# Mutational analysis of a nanobody designed against SsgA

The target is the sporulation and cell division protein SsgA.

Target sequence: MHEVIAHGVPAALVALGAPEVEACLEYRVDDPYAVSMAFGAGCALGGSSVAWVFARKLLVDGVTTSAGLGDVRVRPYDPEQTVIEFWVDGACAVLLLRTEDIRAFLSATYRAVPLGSEWRRISWDEVLARLTEGQH

Starting nanobody (VHH), numbered sequentially: EVQLVESGGGLVQPGGSLRLSCAASGRTRSIYAMGWFRQAPGQEREFVALIYWDGGDTDYSDSAKGRFTISRDNAKNTVYLQMNSLKPEDTGVYFCAALVFSRGINFYWGQGTQVTVSS

Backbone model:
């Protein structure tokens, strides 16, 4: 099944005079542990930006408590908003999203693939074929 | 760039116990989760258990729940699978896997360790 769940949501770039941009959250049933996020021009249909790909569970945990130790980190900001940080080579983009928009997106993904059941949606033969066994 | 080395497999009688270990080395900072999968001859590799590195939550297959416990030692980058009440249908090669975040979620696999449950 190649079901894709996609939500366009507003996001605010956290900087002086930060503008609101559109963010696109996407979940693919055939990549059930991951979500992707693009923003600005990357949200447009046929956009040219590279999406950020990270764990779905990071959003699940991050709307309630600080989550993530790597390049993508998620934490609550206030009762209505969630922070997502994207770190690349010492630079950081910080975005605020409405927590309810994240929860609505996650709820749609749960209906397709419940948490803890992601393993049922993976073709393990295909995963193994993409990796050289033993990782030379 | 993650290397995984399993140990702890062997021959055990039904009802017995084994503890598998898997040590990770290399670029381990990006590990999202580690877990165990198994494969009997002529069958597809199947999920057994997974532990997430952030927060330590766990997932188990239906056949493992209640009998197997996955745990970790973050200081050693090592994951363990305690297998109790073993049954002949648990026989197979047990593979350690690391789920790594790098332009999506990627899997690294060990060579496997044989578990045989028979009288």
């Amino acid at each position: 099944m190649h079901e894709v769940i996609a939500h366009g949501v507003p996001a605010a770039l956290v900087a002086l005079g930060a503008p609101e941009v559109e963010a696109c959250l996407e979940y693919r049933v055939d990549d059930p542990y991951a979500v992707s996020m693009a923003f600005g021009a990357g949200c447009a249909l046929g956009g040219s930006s590279v999406a950020w790909v990270f764990a779905r569970k990071l959003l699940v945990d991050g709307v309630t408590t600080s989550a993530g130790l790597g390049d993508v980190r998620v934490r609550p900001y206030d009762p209505e908003q969630t922070v997502i940080e994207f770190w690349v080579d010492g630079a950081c983009a910080v975005l605020l999203l409405r927590t309810e928009d994240i929860r609505a997106f996650l709820s749609a993904t749960y209906r397709a693939v419940p948490l803890g059941s992601e393993w049922r949606r993976i073709s393990w033969d295909e995963v193994l074929a993409r990796l050289t066994e033993g990782q030379h | 760039e993650v290397q995984l080395v399993e140990s702890g497999g062997g021959l055990v009688q039904p009802g017995g116990s084994l503890r598998l270990s898997c040590a990770a080395s290399g670029r381990t900072r990006s590990i999202y989760a580690m877990g165990w999968f198994r494969q009997a001859p002529g069958q597809e590799r199947e999920f057994v258990a997974l532990i997430y590195w952030d927060g330590g939550d766990t997932d188990y297959s239906d056949s493992a729940k209640g009998r197997f416990t996955i745990s970790r030692d973050n200081a050693k980058n090592t994951v363990y699978l305690q297998m109790n009440s073993l049954k002949p249908e648990d026989t197979g090669v047990y593979f350690c896997a690391a789920l790594v975040f790098s332009r999506g979620i990627n899997f690294y696999w060990g060579q496997g360790t044989q578990v045989t449950v028979s009288s």

Every structure and binding outcome below is a computational prediction, and none has been measured.

## F107L

In the starting design, the first lead, CDR3 residue Phe107 rests against the target's Ile122, Trp124 and Val127. Replacing it with leucine is expected to reduce affinity. The variant has no reliably modelled binding mode. Leucine keeps the hydrophobic character but may fit this patch less well in the starting loop.

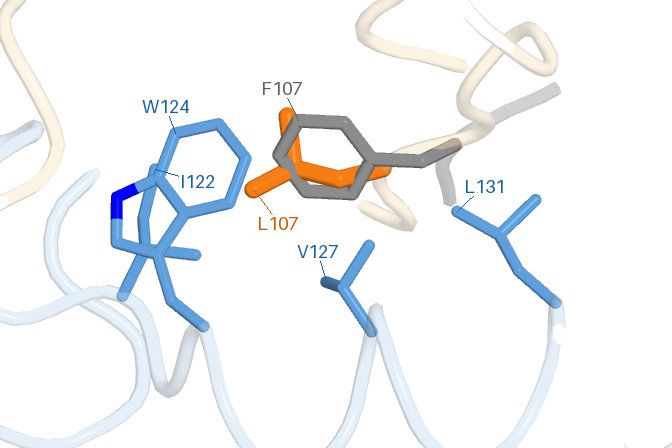
F107L beside target Ile122, Trp124 and Val127, with the old side chain in gray, the new one in orange and target residues in blue. Dashes in these pictures mark polar contacts in a single prediction; only those that persist from model to model count as bonds in the text.

## L99V/F101L

In CDR3, Leu99 contacts the target's Tyr33, and Phe101 contacts its Phe54. Shrinking both is expected to reduce affinity, and the model cannot place the variant with confidence. Smaller side chains may leave gaps against these aromatic residues, although neither mutation can be blamed individually.

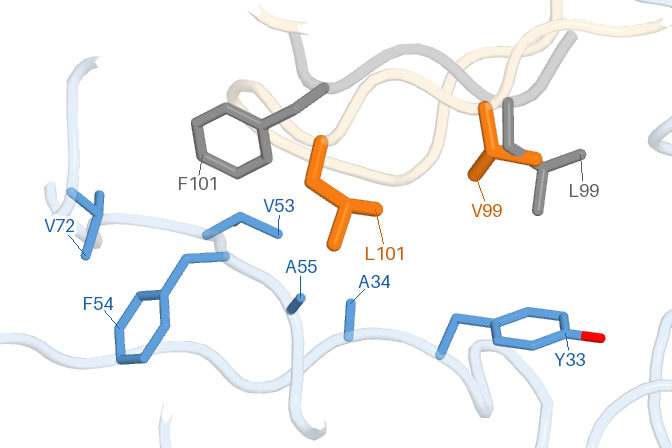
L99V/F101L with target Tyr33, Ala34, Val53, Phe54 and Ala55.

## D59G/Y108W

Asp59 in CDR2 touches the target's Gly116 and lies near the like-charged Glu118, while Tyr108 in CDR3 touches target Gln135. Predicted affinity falls with this pair, and the complex becomes uncertain. Glycine removes a possible repulsion, but any benefit may be outweighed by a looser backbone or the bulk of tryptophan.

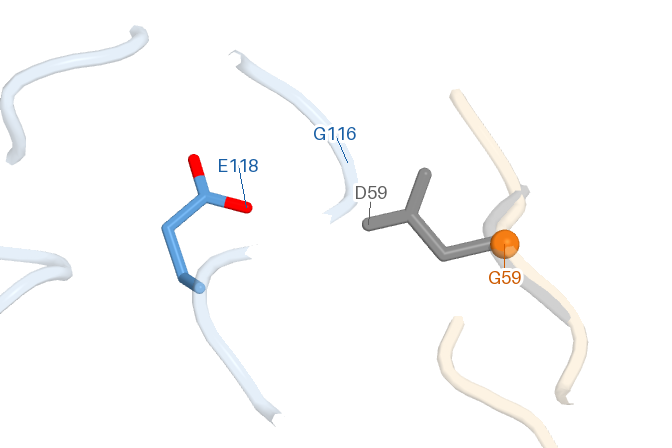
D59G, with the variant laid onto the earlier design's pose, near target Gly116 and Glu118.

## Y52V

Tyr52 in CDR2 lies against the target's Lys57. Valine here is expected to reduce affinity. No dependable docking arrangement emerges. A tyrosine ring offers a broad surface for the long lysine side chain, which the short, branched valine probably cannot supply.

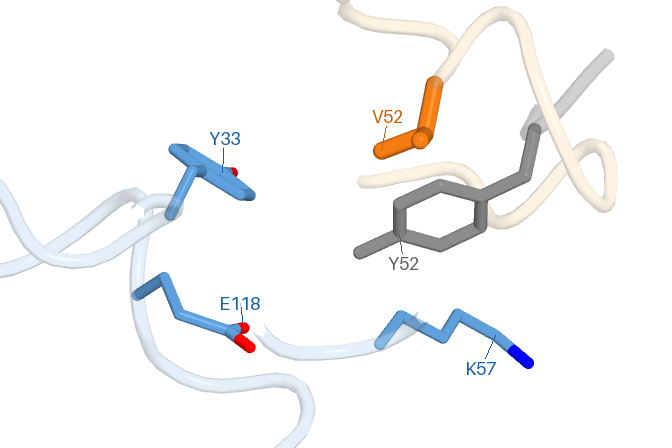
Y52V with target Tyr33, Lys57 and Glu118.

## D57E/L99V

Asp57 in CDR2 forms a salt bridge with the target's Lys57 and sits close to its Asp61, while the binder's Leu99 contacts target Tyr33. Together, these conservative mutations are expected to reduce affinity. The binding geometry is unresolved. Glutamate's extra length could misalign the salt bridge, but the shorter side chain at position 99 could equally be responsible.

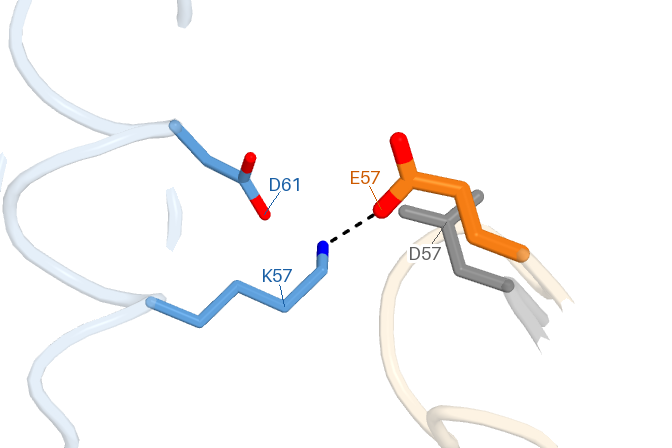
D57E with target Lys57 and Asp61.

## D59E/Y108S

This variant again changes Asp59, next to target Gly116 and Glu118, and Tyr108, next to target Gln135. The expected effect is reduced affinity, so the starting design remains the current lead. With no trustworthy model of the complex, the cause is unclear. Glutamate keeps a negative charge near Glu118 and serine gives up an aromatic surface, either of which might contribute.

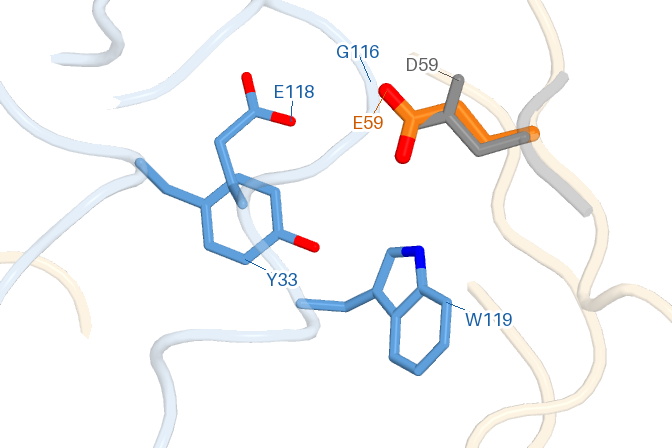
D59E with target Tyr33, Gly116, Glu118 and Trp119.

## I105L/F107Y

In CDR3, Ile105 contacts the target's Tyr33, and Phe107 covers its Ile122, Trp124 and Val127. The double mutation is expected to enhance affinity, and the variant becomes the current lead.

Leu105 still meets Tyr33. Tyr107 keeps Trp124 and Val127 but loses Ile122, and the binder's Tyr108 loses Gln135. These contacts do not explain the gain. Moving the side-chain branch at position 105 or adding a hydroxyl at 107 may help the loop settle, but their effects cannot be separated.

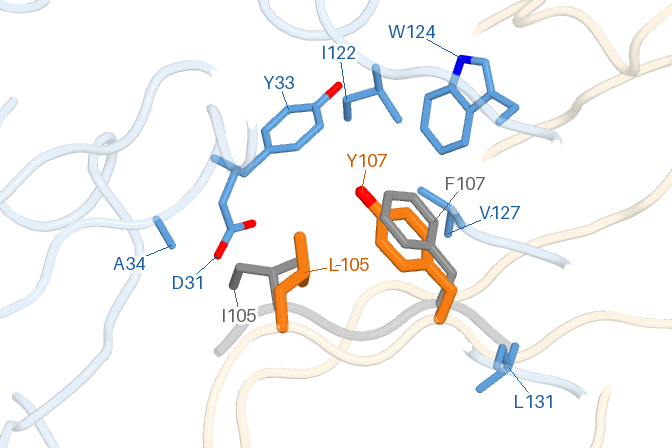
I105L/F107Y with target Tyr33, Ile122, Trp124 and Val127.

## F101W/Y108S

In the current lead, Phe101 sits against the target's strand residues Ala34, Val53, Phe54 and Ala55, whereas Tyr108 has no persistent partner. This pair is expected to reduce affinity and is not retained. Trp101 keeps Val53, Phe54 and Ala55 but loses Ala34, and Ser108 makes no lasting contact. The larger ring may sit less snugly on the strands, though serine could also affect the loop indirectly.

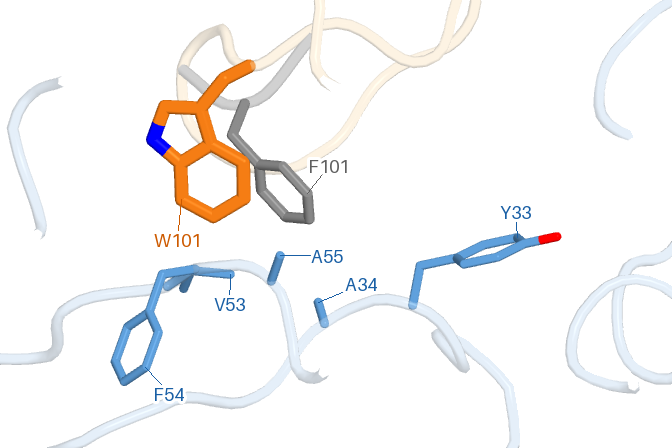
F101W with target Tyr33, Ala34, Val53, Phe54 and Ala55.

## D54K/D59L

In CDR2, Asp54 grazes the target loop formed by Ala67, Gly68 and Leu69, and Asp59 remains beside target Gly116 and Glu118. Replacing both aspartates is expected to reduce affinity sharply. The nanobody can no longer be positioned reliably. CDR2 loses two negative charges and gains a positive one, which may be unfavorable near the target's Lys57.

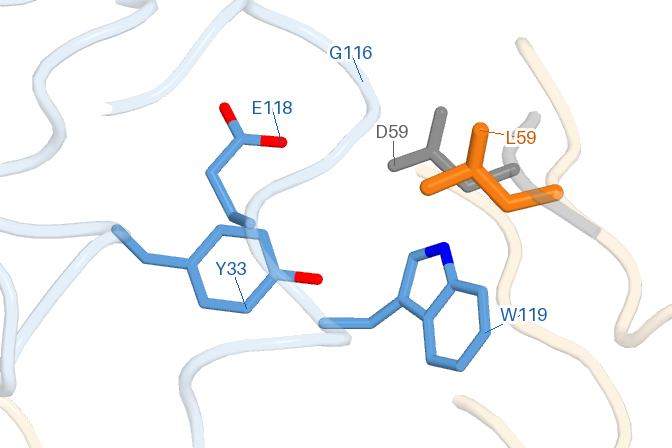
D59L with target Tyr33, Gly116, Glu118 and Trp119.

## Y107S

Tyr107 of the current lead contacts the target's Trp124 and Val127. On its own, serine at this position is expected to reduce affinity.

Ser107 only brushes Val127, and the nanobody shifts on the target. Its Arg29 gains a salt bridge with target Asp71, its Tyr52 meets Tyr33, and its Asp54 meets Gly68. However, the binder's Asp59 leaves Gly116, and its Phe101 leaves Ala34 and Ala55. A polar side chain may suit this hydrophobic patch poorly, and the shift appears to cost more than it recovers.

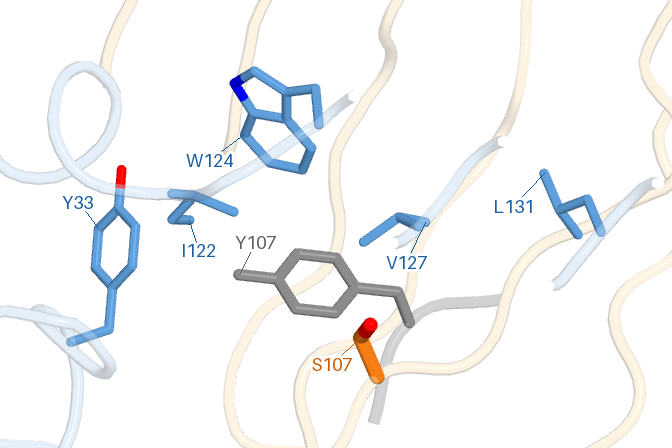
Y107S with target Ile122, Trp124, Val127 and Leu131.

## N106S

Asn106 in CDR3 has no consistent contact with the target. Serine is expected to leave affinity essentially unchanged, and the current lead is kept. Ser106 also finds no steady partner, consistent with a neutral exchange of small polar residues.

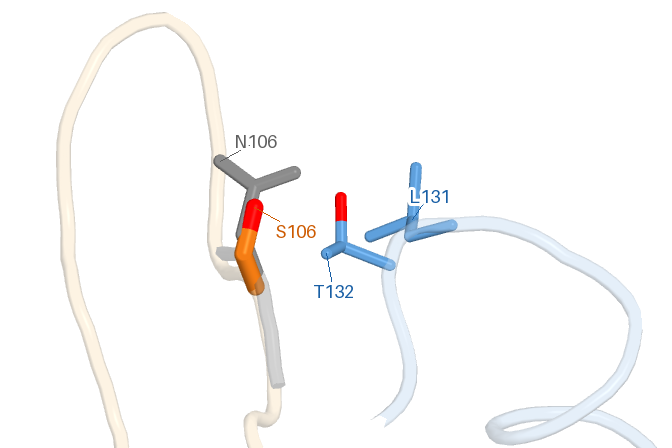
N106S near target Leu131 and Thr132.

## L99V/L105K

Both Leu99 and Leu105 of the current lead contact the target's Tyr33. A large reduction in affinity is expected from mutating them together. No convincing complex is obtained. Lysine may bring an uncompensated charge into a nonpolar contact while valine shortens the neighboring side chain. Every variant containing L99V has fared worse, but always alongside another mutation.

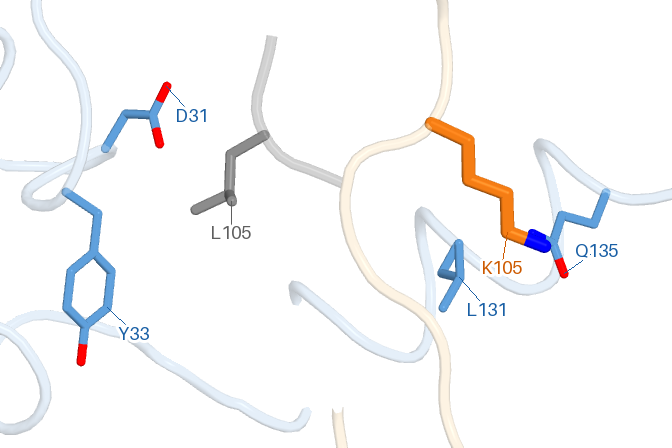
L105K, with the variant laid onto the earlier design's pose, near target Asp31, Tyr33, Leu131 and Gln135.

## Y32F/Y107A

In the current lead, CDR1 residue Tyr32 contacts the target's Ala55, Lys57 and Leu69, while Tyr107 contacts its Trp124 and Val127. This combination is expected to enhance affinity and is carried forward as the current lead.

Phe32 now lies against Tyr33 and Ala55, and Ala107 makes only glancing contact with Val127 and Leu131. The binder's Leu99 trades Tyr33 for Trp124. Its Leu105 also reaches Trp124 and gains a backbone hydrogen bond to target Arg130.

A small nonpolar residue at 107 may give the two leucines room to take over the Trp124 surface, while Phe32 covers Tyr33. Serine did not produce this arrangement, so the difference could reflect alanine's lower polarity, the accompanying Y32F, or both.

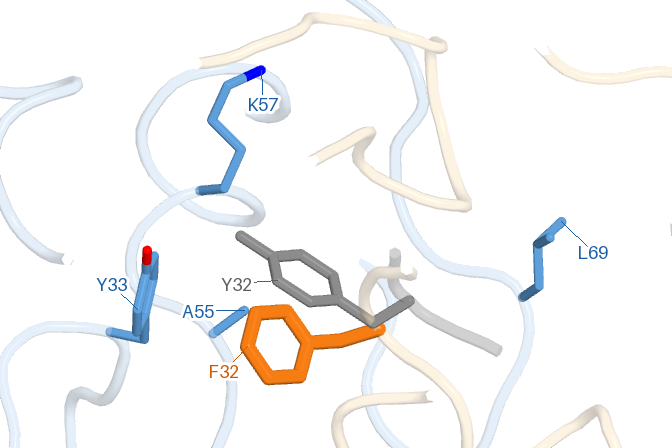
Y32F with target Tyr33, Ala55, Lys57 and Leu69.

## R29F

Arg29 in CDR1 has no stable target contact in the current lead. Phenylalanine here is expected to enhance affinity, making this variant the current lead. Phe29 does not engage the target steadily either, so contacts cannot account for the gain. Position 29 is often hydrophobic in antibody domains and helps anchor CDR1, which suggests an effect on loop shape.

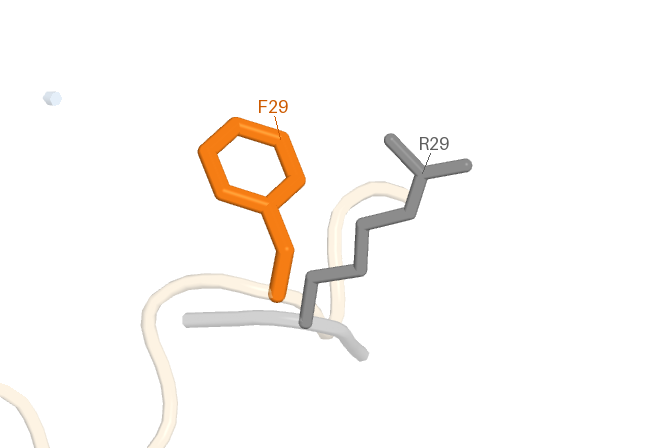
R29F, with no target residue close enough to be drawn.

## Y52V/Y108R

Tyr52 now contacts both Tyr33 and Lys57 of the target, and Tyr108 lightly touches target Gly134. The pair is expected to reduce affinity greatly, and the current lead stands. The model settles on no credible binding mode. Loss of the ring at position 52 probably contributes, as it was unfavorable alone, but the role of Arg108 is unresolved.

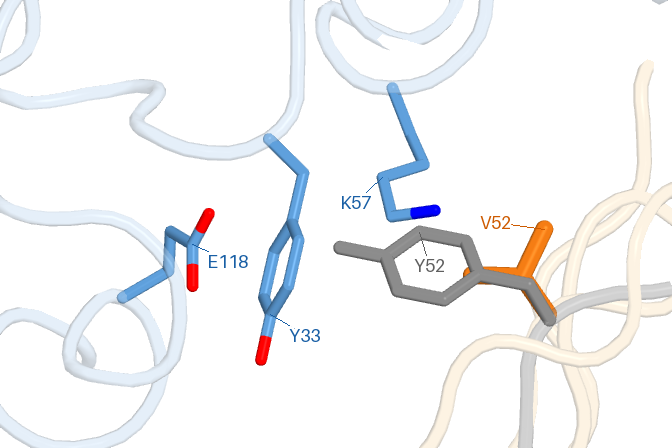
Y52V, with the variant laid onto the earlier design's pose, near target Tyr33, Lys57 and Glu118.

## Final design

The best design carries R29F/Y32F/I105L/F107A. Its interface is modelled with confidence, and its predicted affinity is far higher than that of the starting nanobody.

Final sequence: EVQLVESGGGLVQPGGSLRLSCAASGRTFSIFAMGWFRQAPGQEREFVALIYWDGGDTDYSDSAKGRFTISRDNAKNTVYLQMNSLKPEDTGVYFCAALVFSRGLNAYWGQGTQVTVSS

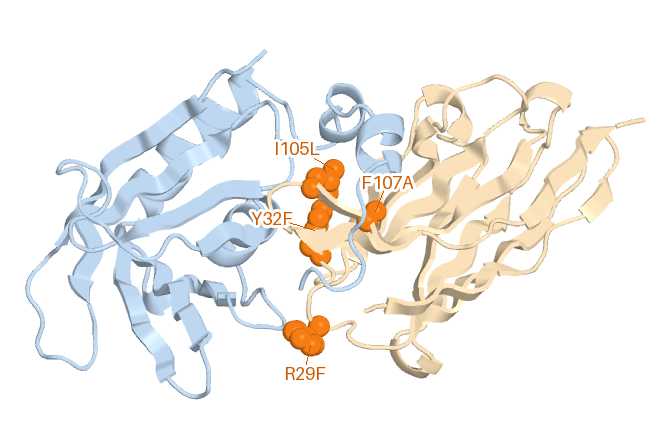
The final complex, with the target in pale blue, the binder in pale orange and side chains that differ from the start as orange spheres.

## What the predictions favor against SsgA

The predictions favor hydrophobic coverage of two target surfaces. The first, around Tyr33 and the strand residues Ala34, Val53, Phe54 and Ala55, is met by the binder's Phe32, Leu50, Tyr52 and Phe101. The second, spanning Trp119, Ile122, Trp124, Val127 and Leu128, is met by Leu99 and Leu105 together with the unmutated framework residues Phe37, Arg45, Phe47 and Trp109. Position 107 depends on its context, with alanine favored in combination with Phe32 and Leu105.

Polar contacts border these surfaces. The binder's Asp57 pairs with target Lys57 and its Asp62 with Arg120, while Asp54 hydrogen-bonds to the backbone of Gly68. Without touching the target steadily, phenylalanine is favored over arginine at binder position 29.

The clearest mutations to avoid are Y52V and, in the backgrounds tried, leucine or serine at 107. Shortening Leu99, resizing Phe101, placing lysine at 105, and replacing Tyr108 or the CDR2 aspartates are also disfavored, though only tested in combinations. Even Asp59, despite its like-charged neighbor Glu118, is best retained on this evidence.